Q: What is the target, and where does the binder sit on it?

A: It is an esterase from Alphaproteobacteria, and the binder, a nanobody, is modelled against a largely helical patch of its surface. Every structure and binding outcome here is a computer prediction, not a measurement.

Q: Here is the target sequence: MMKNCISQKIIKLGQDVIKDFFLTLRNKLGLAPRPVLNSVPVLIDFTEKQSAYVSQVTLFGYIKTRAGTSWPKLFEDDTYLISLRTARSHFFAACVADLSIFIAARMFTGARLSADQAVRLAVHIAESVLLNHQQDDIDPSAFVDIVHRTRQRAEVMAWEEAATTALAFASSAEAFMKWAPVTDEFKALDEEIMRNSLHLRWIGIRRDIKETLNVEQLLPDLAALAAPSDRSGNSGA

And the starting nanobody: QLQLVESGGGLVQAGGSMRLSCAASRNIASLPMGWHRQAPGKQRELVAKIISKNINYADSVKGRFTISRDNTKNTVYLQMNSLKVEDTAVYYCAAREILSESTYWGQGTQVTVSS

Predicted starting complex, target first:
Amino acid sequence: MMKNCISQKIIKLGQDVIKDFFLTLRNKLGLAPRPVLNSVPVLIDFTEKQSAYVSQVTLFGYIKTRAGTSWPKLFEDDTYLISLRTARSHFFAACVADLSIFIAARMFTGARLSADQAVRLAVHIAESVLLNHQQDDIDPSAFVDIVHRTRQRAEVMAWEEAATTALAFASSAEAFMKWAPVTDEFKALDEEIMRNSLHLRWIGIRRDIKETLNVEQLLPDLAALAAPSDRSGNSGA
Amino acid sequence: QLQLVESGGGLVQAGGSMRLSCAASRNIASLPMGWHRQAPGKQRELVAKIISKNINYADSVKGRFTISRDNTKNTVYLQMNSLKVEDTAVYYCAAREILSESTYWGQGTQVTVSS
């Protein structure tokens, strides 16, 4: 039966999501040391794992709360699981964009990057994470669109403000509201709860970044690429 | 300043194998790295790239070529198997800057595949 083949793919997807959640939770409970963010590969891995954590926990938590005791039956419905997979993929990609911009904002202030350098760093992190997830979950044209929109946001970002506020985290909130597989009536009723649950997750992650980002060690890792710009604008006078 | 030096090119018969090396003058572990090639009269084209953990190949070489990186030697490799006459080109190693639009290129190494 074709339904059995689809069910096996959906069961594997659900197992992968649960596995990622468990590994992220172990890290948050202190079962492994918090990583120091001191190289580009570590930044990319951190962005990937935290975006997967935020998107999965926030989305699943909301759906389970809204479905109540019916949530196990929803996760057996093949049509609903397709909608859920789509929502997770778009929400994950938006989380990646937001977190990449925030990390670049921290480097903008901490390493005195130019705005152009911050844009390039944000886009590099986001693109690198999304390339690692270039699978059936995200259509290739949607991937290109997500990276393009991230660049557009970064080009107009208020980088100083983004480094110390929630300014970077708008696109994940909009993706959650747009893609959550519930009716528009439920979204209208639940908008504040949905936005607040995501906001609380980002507060914790911003604190983790502020405490673990090692600008001094990261700069040499980037140095083959460019020196930080002089924001005074006059080096030859 | 980053310098890239390719080696390992030469003449090889169709169906043969060859490994190209790209020695970097500095640490390349965090850099997007790639191999490009340019056949006579053609535009330079991407052959393979490695960004973080992600590796991509041009369709024309997928399954025959393998890019790898040895960060302890600051070296990127291109293993070329089942070579075809159309693989004849100058092969260039490239490293892309993250904070600018600049790309560092090697001077290239000639690969000639005879029938």
């Amino acid at each position: 039966m074709m339904k059995n083949c689809i069910s096996q793919k959906i069961i594997k997807l659900g197992q992968d999501v649960i596995k990622d959640f468990f590994l992220t939770l172990r890290n948050k409970l202190g079962l492994a040391p918090r990583p120091v963010l001191n190289s580009v590969p570590v930044l990319i891995d951190f962005t990937e794992k935290q975006s997967a954590y935020v998107s999965q926990v926030t989305l699943f938590g909301y759906i389970k709360t809204r479905a109540g005791t019916s949530w196990p039956k929803l996760f057996e419905d093949d049509t609903y699981l397709i909608s859920l997979r789509t929502a997770r993929s778009h929400f994950f990609a938006a989380c990646v964009a937001d977190l990449s911009i925030f990390i670049a904002a921290r480097m903008f202030t901490g390493a005195r990057l130019s705005a152009d350098q911050a844009v390039r760093l944000a886009v590099h992190i986001a693109e690198s994470v999304l390339l690692n997830h270039q699978q059936d979950d995200i259509d290739p044209s949607a991937f290109v669109d997500i990276v393009h929109r991230t660049r557009q946001r970064a080009e107009v970002m208020a980088w100083e403000e983004a480094a110390t506020t929630a300014l970077a985290f708008a696109s994940s909130a909009e993706a959650f509201m747009k893609w959550a597989p519930v009716t528009d009536e439920f979204k209208a009723l639940d908008e504040e709860i949905m936005r607040n649950s995501l906001h609380l997750r980002w507060i914790g992650i911003r604190r983790d970044i502020k405490e673990t980002l090692n600008v001094e060690q990261l700069l040499p890792d980037l140095a083959a690429l460019a020196a930080p710009s002089d924001r005074s604008g006059n080096s030859g006078a | 300043q980053l310098q890239l030096v390719e080696s390992g090119g030469g003449l090889v018969q169709a169906g043969g194998s060859m490994r190209l090396s790209c020695a970097a003058s500095r640490n390349i572990a965090s850099l997007p790295m790639g191999w490009h090639r340019q056949a006579p009269g053609k535009q330079r084209e991407l052959v393979a790239k490695i960004i973080s953990k992600n590796i991509n190949y041009a369709d024309s070489v997928k399954g025959r070529f393998t890019i790898s990186r040895d960060n302890t030697k600051n070296t990127v490799y291109l293993q070329m198997n089942s070579l075809k006459v159309e693989d004849t080109a100058v092969y260039y190693c490239a490293a892309r800057e993250i904070l600018s639009e600049s790309t560092y290129w090697g001077q290239g190494t000639q690969v000639t595949v005879s029938s």

Numbering each chain sequentially, with no antibody scheme, how do they meet?

A: In the binder's CDR1, Ser30 touches target Val40 and hydrogen-bonds to Asp221, Leu31 meets target Leu225, and Pro32 rests on target His124. Asn54 of CDR2 contacts target Leu131. CDR3 supplies Glu97, Ile98, Leu99 and Glu101.

Q: The first trial pairs Arg96Glu with Ile98Leu in CDR3. Would that variant lose grip?

A: Yes, its predicted grip loosens greatly. Binder Arg96 only grazes target Leu225, while Ile98 nestles among target Val40, Leu121, His124 and Leu225. The variant has no reliable placement, and either the charge reversal or the altered branching could be responsible. The start remains the reference, meaning the best design so far.

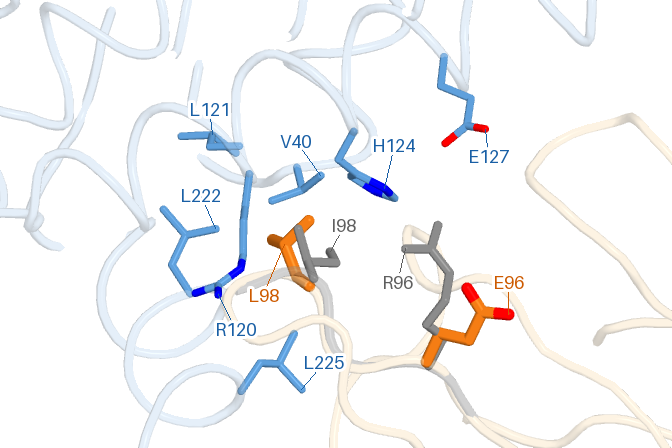
Arg96Glu and Ile98Leu by target Val40, Leu121, His124 and Leu225, with old side chains gray, new ones orange and target residues blue. These views use one predicted model apiece and draw its polar contacts as dashes; the text goes by what most predictions agree on, which may be fewer bonds.

Q: Would you call Leu99Ile a stronger or weaker binder?

A: Much weaker, by prediction. Binder Leu99 lies against target Gln117 and Leu222, and with isoleucine no dependable complex emerges. The two are equally large and both hydrophobic, so branching next to the backbone may be the difficulty.

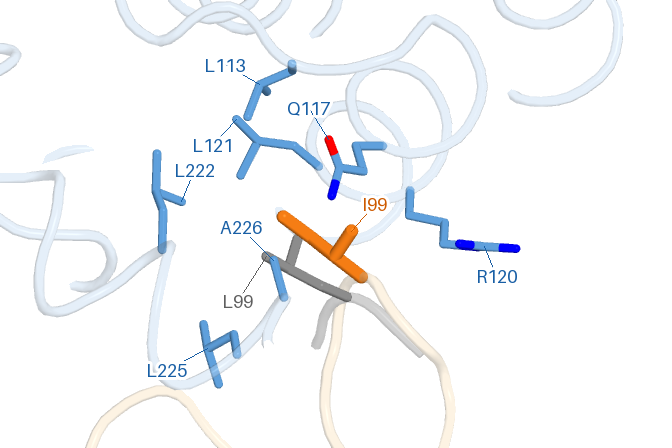
Leu99Ile by target Gln117, Arg120 and Leu222.

Q: Does Leu99Tyr gain or lose affinity compared with the reference?

A: It loses a great deal of predicted affinity. Its position on the target is uncertain, but a bulky ring with a polar tip plausibly fits poorly where leucine meets target Gln117 and Leu222.

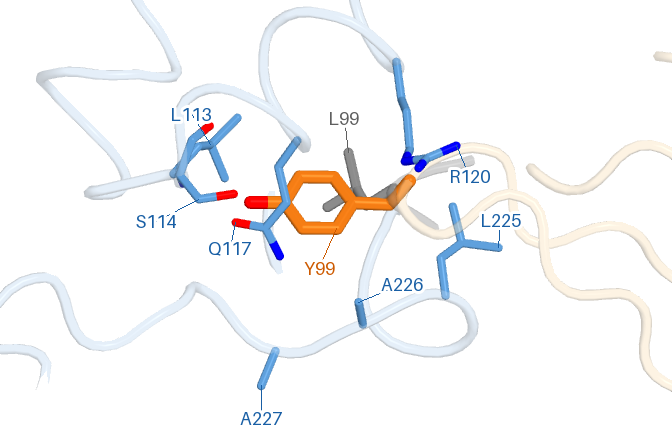
Leu99Tyr laid onto the reference pose, by target Gln117, Arg120 and Leu225.

Q: If Glu101Tyr were made, would the nanobody lose grip?

A: Yes, its computed grip loosens sharply. Binder Glu101 leans on target Arg120 and forms a salt bridge with it. Tyrosine yields no trustworthy pose, perhaps because it removes the negative charge facing that arginine.

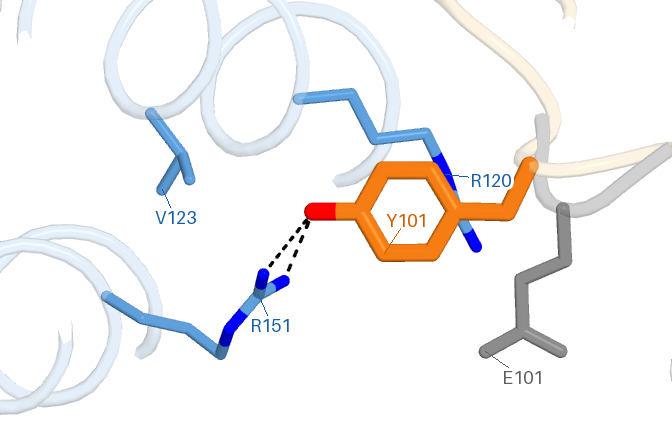
Glu101Tyr by target Arg120, Val123 and Arg151.

Q: Would Glu97Phe make a stronger or weaker binder?

A: Stronger, as modelled, and it becomes the reference. Binder Glu97 touches target Leu225, whereas phenylalanine also covers Ala226 and Ala227, a nonpolar stretch that probably suits the ring. The pose shifts too. Binder Lys49 reaches target Leu131, binder Ser52 reaches target Pro41, and binder Asn54 leaves Leu131 to hydrogen-bond with the backbone of target Ser128. Binder Ser30 loses target Val40.

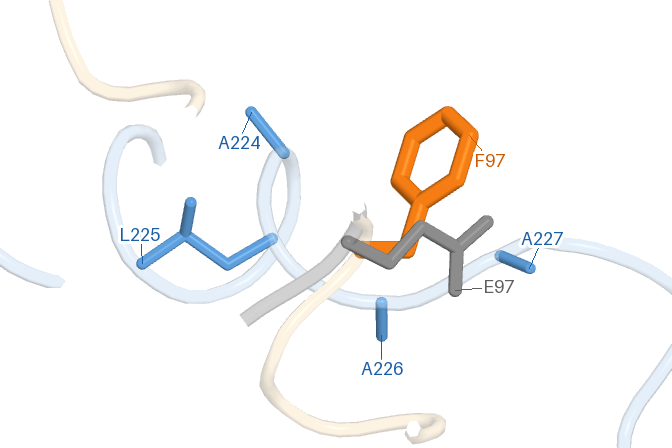
Glu97Phe by target Leu225, Ala226 and Ala227.

Q: Explain whether Ile98Val with Leu99Ile gains or loses affinity against this new reference.

A: It loses predicted affinity. Binder Val98 preserves isoleucine's contacts with target His124 and Leu225. Binder Ile99 trades target Leu222 for Leu121, and both positions retain their backbone hydrogen bonds. A smaller side chain beside a reshaped one may fit less snugly, though their effects cannot be separated.

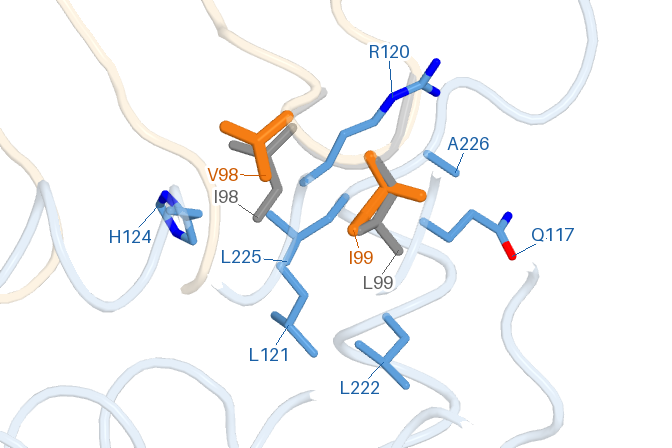
Ile98Val and Leu99Ile by target Leu121, His124, Leu222 and Leu225.

Q: Would a Glu101Asp variant lose grip?

A: No, its expected grip stays about the same, and the reference keeps Glu101. The shorter aspartate still touches target Arg120 but lacks glutamate's salt bridges to Arg120 and Arg151. Binder Lys49 and Ile98 also lose their packing against target Leu131 and Leu225, respectively. Given the tyrosine result, a compact acidic residue may matter more than any particular bridge.

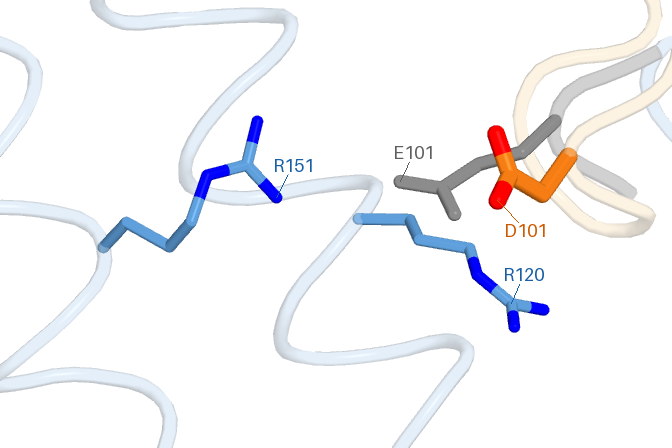
Glu101Asp by target Arg120 and Arg151.

Q: Is Ile98Leu on its own a stronger or weaker binder?

A: Far weaker, in the prediction. Binder Ile98 sits against target His124 and Leu225, with a backbone hydrogen bond to the latter. With leucine the nanobody adopts a different pose, bringing that residue to target Tyr80, Leu84 and Pro181. This suggests that the original site depends on isoleucine's shape as well as its hydrophobicity.

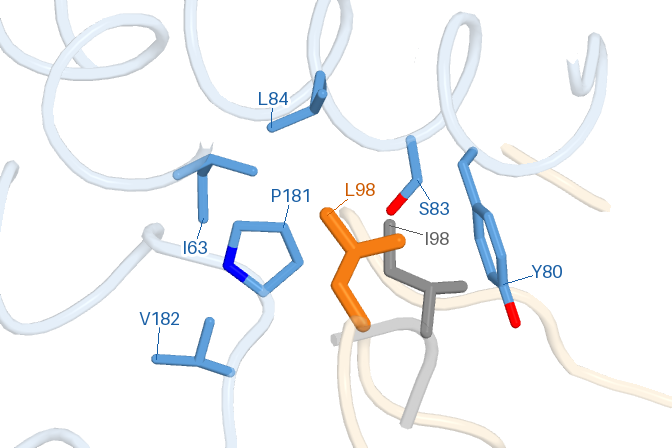
Ile98Leu, with the old binder laid onto the variant's pose, by target Tyr80, Leu84 and Pro181.

Q: Does Phe97Asp together with Ser102Ala, also in CDR3, gain or lose affinity?

A: It gains predicted affinity, and both substitutions enter the reference. Binder Asp97 keeps target Leu225 but gives up Ala226 and Ala227. Binder Ser102 just brushes target Ala227, and alanine has no lasting contact. As the pose shifts, binder Ser30 moves from target Pro41 to Val40, binder Lys53 and Asn54 meet target Asn132 and Leu131, and binder Lys49 and Ser52 let go of Leu131 and Pro41. These contacts do not clearly explain the gain, and neither substitution can take sole credit.

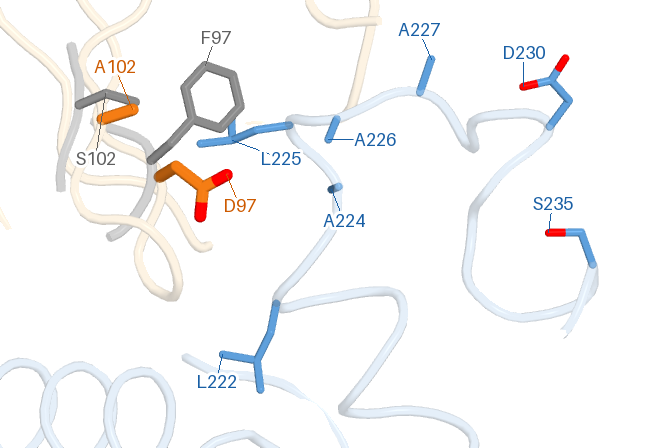
Phe97Asp and Ser102Ala by target Leu225, Ala226 and Ala227.

Q: Would Ser30Ile, in CDR1, cost the nanobody grip?

A: Yes, its modelled grip loosens a lot. Binder Ser30 touches target Val40 and hydrogen-bonds to Asp221. Isoleucine, which gives no credible pose, has no hydroxyl and would presumably crowd that carboxylate with hydrocarbon.

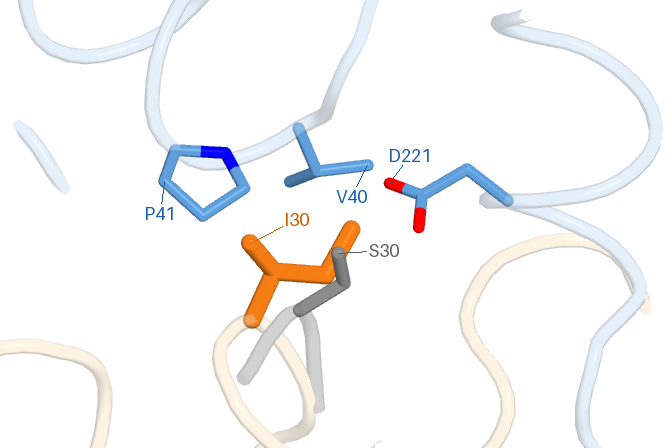
Ser30Ile laid onto the reference pose, by target Val40, Pro41 and Asp221.

Q: If Asp97Glu were made, would you call the result stronger or weaker?

A: Much weaker, as computed. Glutamate keeps target Leu225 and adds Ala226, but binder Leu99 loses target Leu113, and binder Glu101 loses its salt bridge to target Arg151. The charge is unchanged, so the extra length may unsettle the loop. With Ala102 held constant, this trial isolates a preference for aspartate over glutamate.

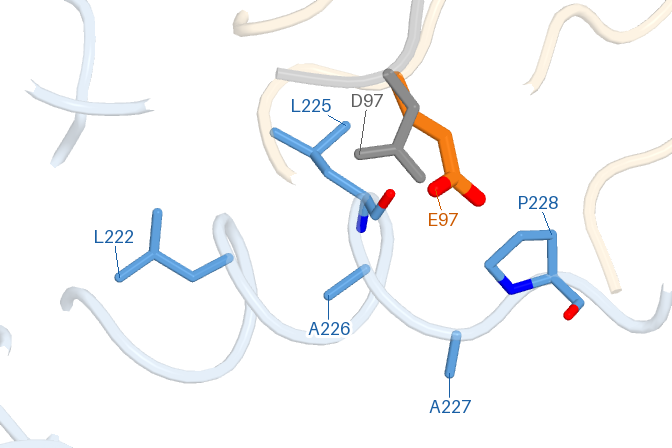
Asp97Glu by target Leu225 and Ala226.

Q: Explain whether Asn54Asp in CDR2 with Tyr104Phe in CDR3 gains or loses affinity.

A: It is predicted to lose heavily. In the reference, binder Asn54 rests on target Leu131 and binder Tyr104 on target Leu225, but the variant cannot be placed with confidence. The cause could be a new charge beside a leucine, the missing hydroxyl, or both.

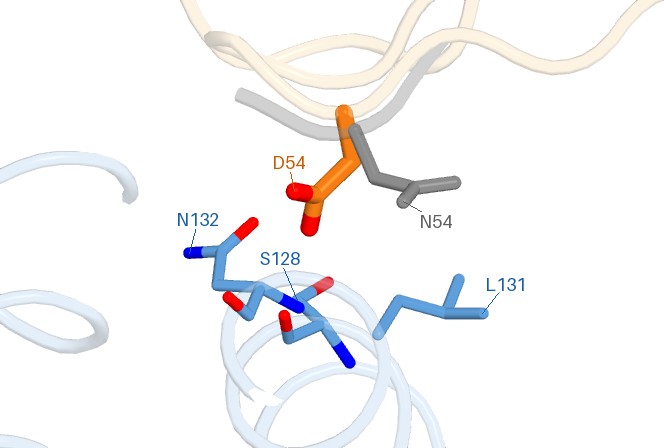
Asn54Asp laid onto the reference pose, by target Ser128, Leu131 and Asn132.

Q: Would a variant with Leu31Asn, in CDR1, lose grip?

A: No, its predicted grip tightens, and it becomes the reference. Binder Leu31 has no steady contact by this stage, whereas asparagine lies against target Leu225. The pose shifts, bringing binder Arg26 onto Leu225 too, while binder Leu99 leaves target Leu113. Replacing an idle hydrophobic side chain with a polar one may help CDR1 settle.

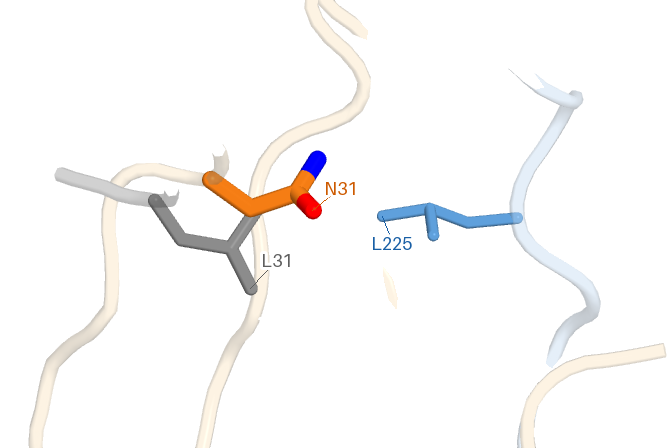
Leu31Asn by target Leu225.

Q: Is Asp97Ser with Leu99Tyr a stronger or weaker binder?

A: Far weaker, by prediction, with no convincing pose. Binder Asp97 now touches target Leu225 and hydrogen-bonds to its backbone. Binder Leu99 meets target Gln117 and Leu222, and its backbone bonds to target Arg120. Tyrosine alone is very damaging in the starting design, so it may suffice here, leaving serine's effect unknown.

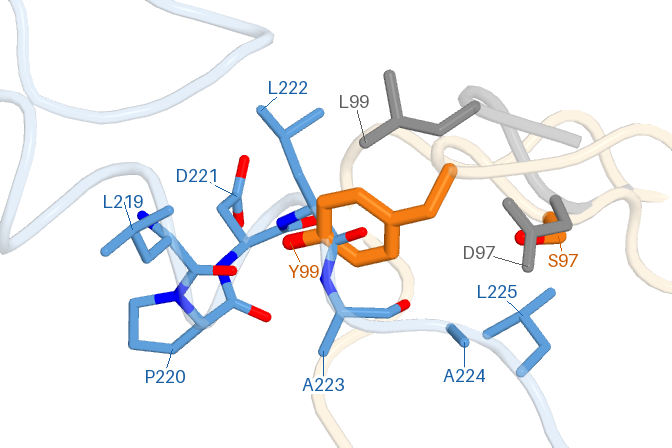
Asp97Ser and Leu99Tyr laid onto the reference pose, by target Leu222 and Leu225.

Q: Does Ala29Gly, in CDR1, gain or lose affinity?

A: It loses much of its expected affinity, and no reliable pose remains. Binder Ala29 only skims target Pro41, which hardly explains so large a drop. Glycine might make the loop too flexible to position neighboring Ser30.

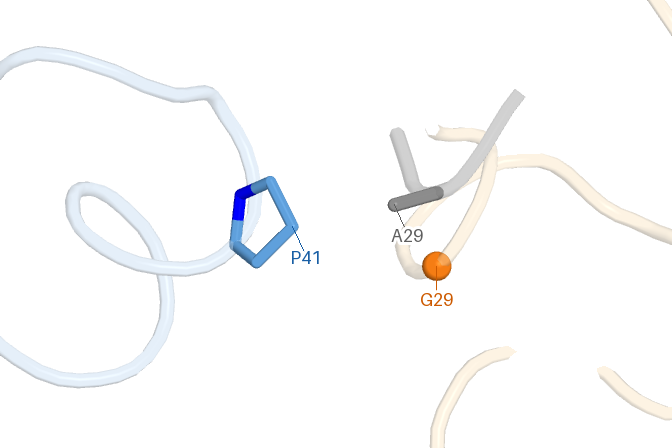
Ala29Gly by target Pro41.

Q: Which design comes out best overall?

A: The one carrying Leu31Asn, Glu97Asp and Ser102Ala relative to the start. Its predicted binding is far better than the start's, and its interface is modelled with confidence.

Its sequence is: QLQLVESGGGLVQAGGSMRLSCAASRNIASNPMGWHRQAPGKQRELVAKIISKNINYADSVKGRFTISRDNTKNTVYLQMNSLKVEDTAVYYCAARDILSEATYWGQGTQVTVSS

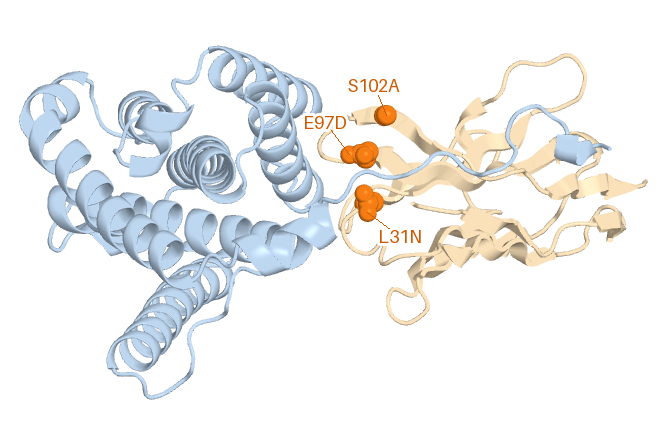
The whole final complex, with the target pale blue, the binder pale orange, and binder Asn31, Asp97 and Ala102 as orange spheres.

Q: What does this target want from a binder?

A: The predictions favor a precisely shaped hydrophobic center in CDR3, with Ile98 against target Val40, Leu121, His124 and Leu222, and Leu99 against target Gln117 and Leu222. Beside it they favor Asp97, bonded to the backbone of target Leu225, although phenylalanine also outranks glutamate there. Binder position 101 takes either acidic residue facing target Arg120.

In CDR1 they favor Ala29, a small hydrogen-bonding Ser30 at target Asp221, and polar Asn31 by target Leu225. Binder Asn54 and Tyr104, changed only as a pair, are best kept against target Leu131 and Leu225. They disfavor altered branching at binder positions 98 and 99, tyrosine at 99 or 101, glutamate at 97, isoleucine at 30 and glycine at 29.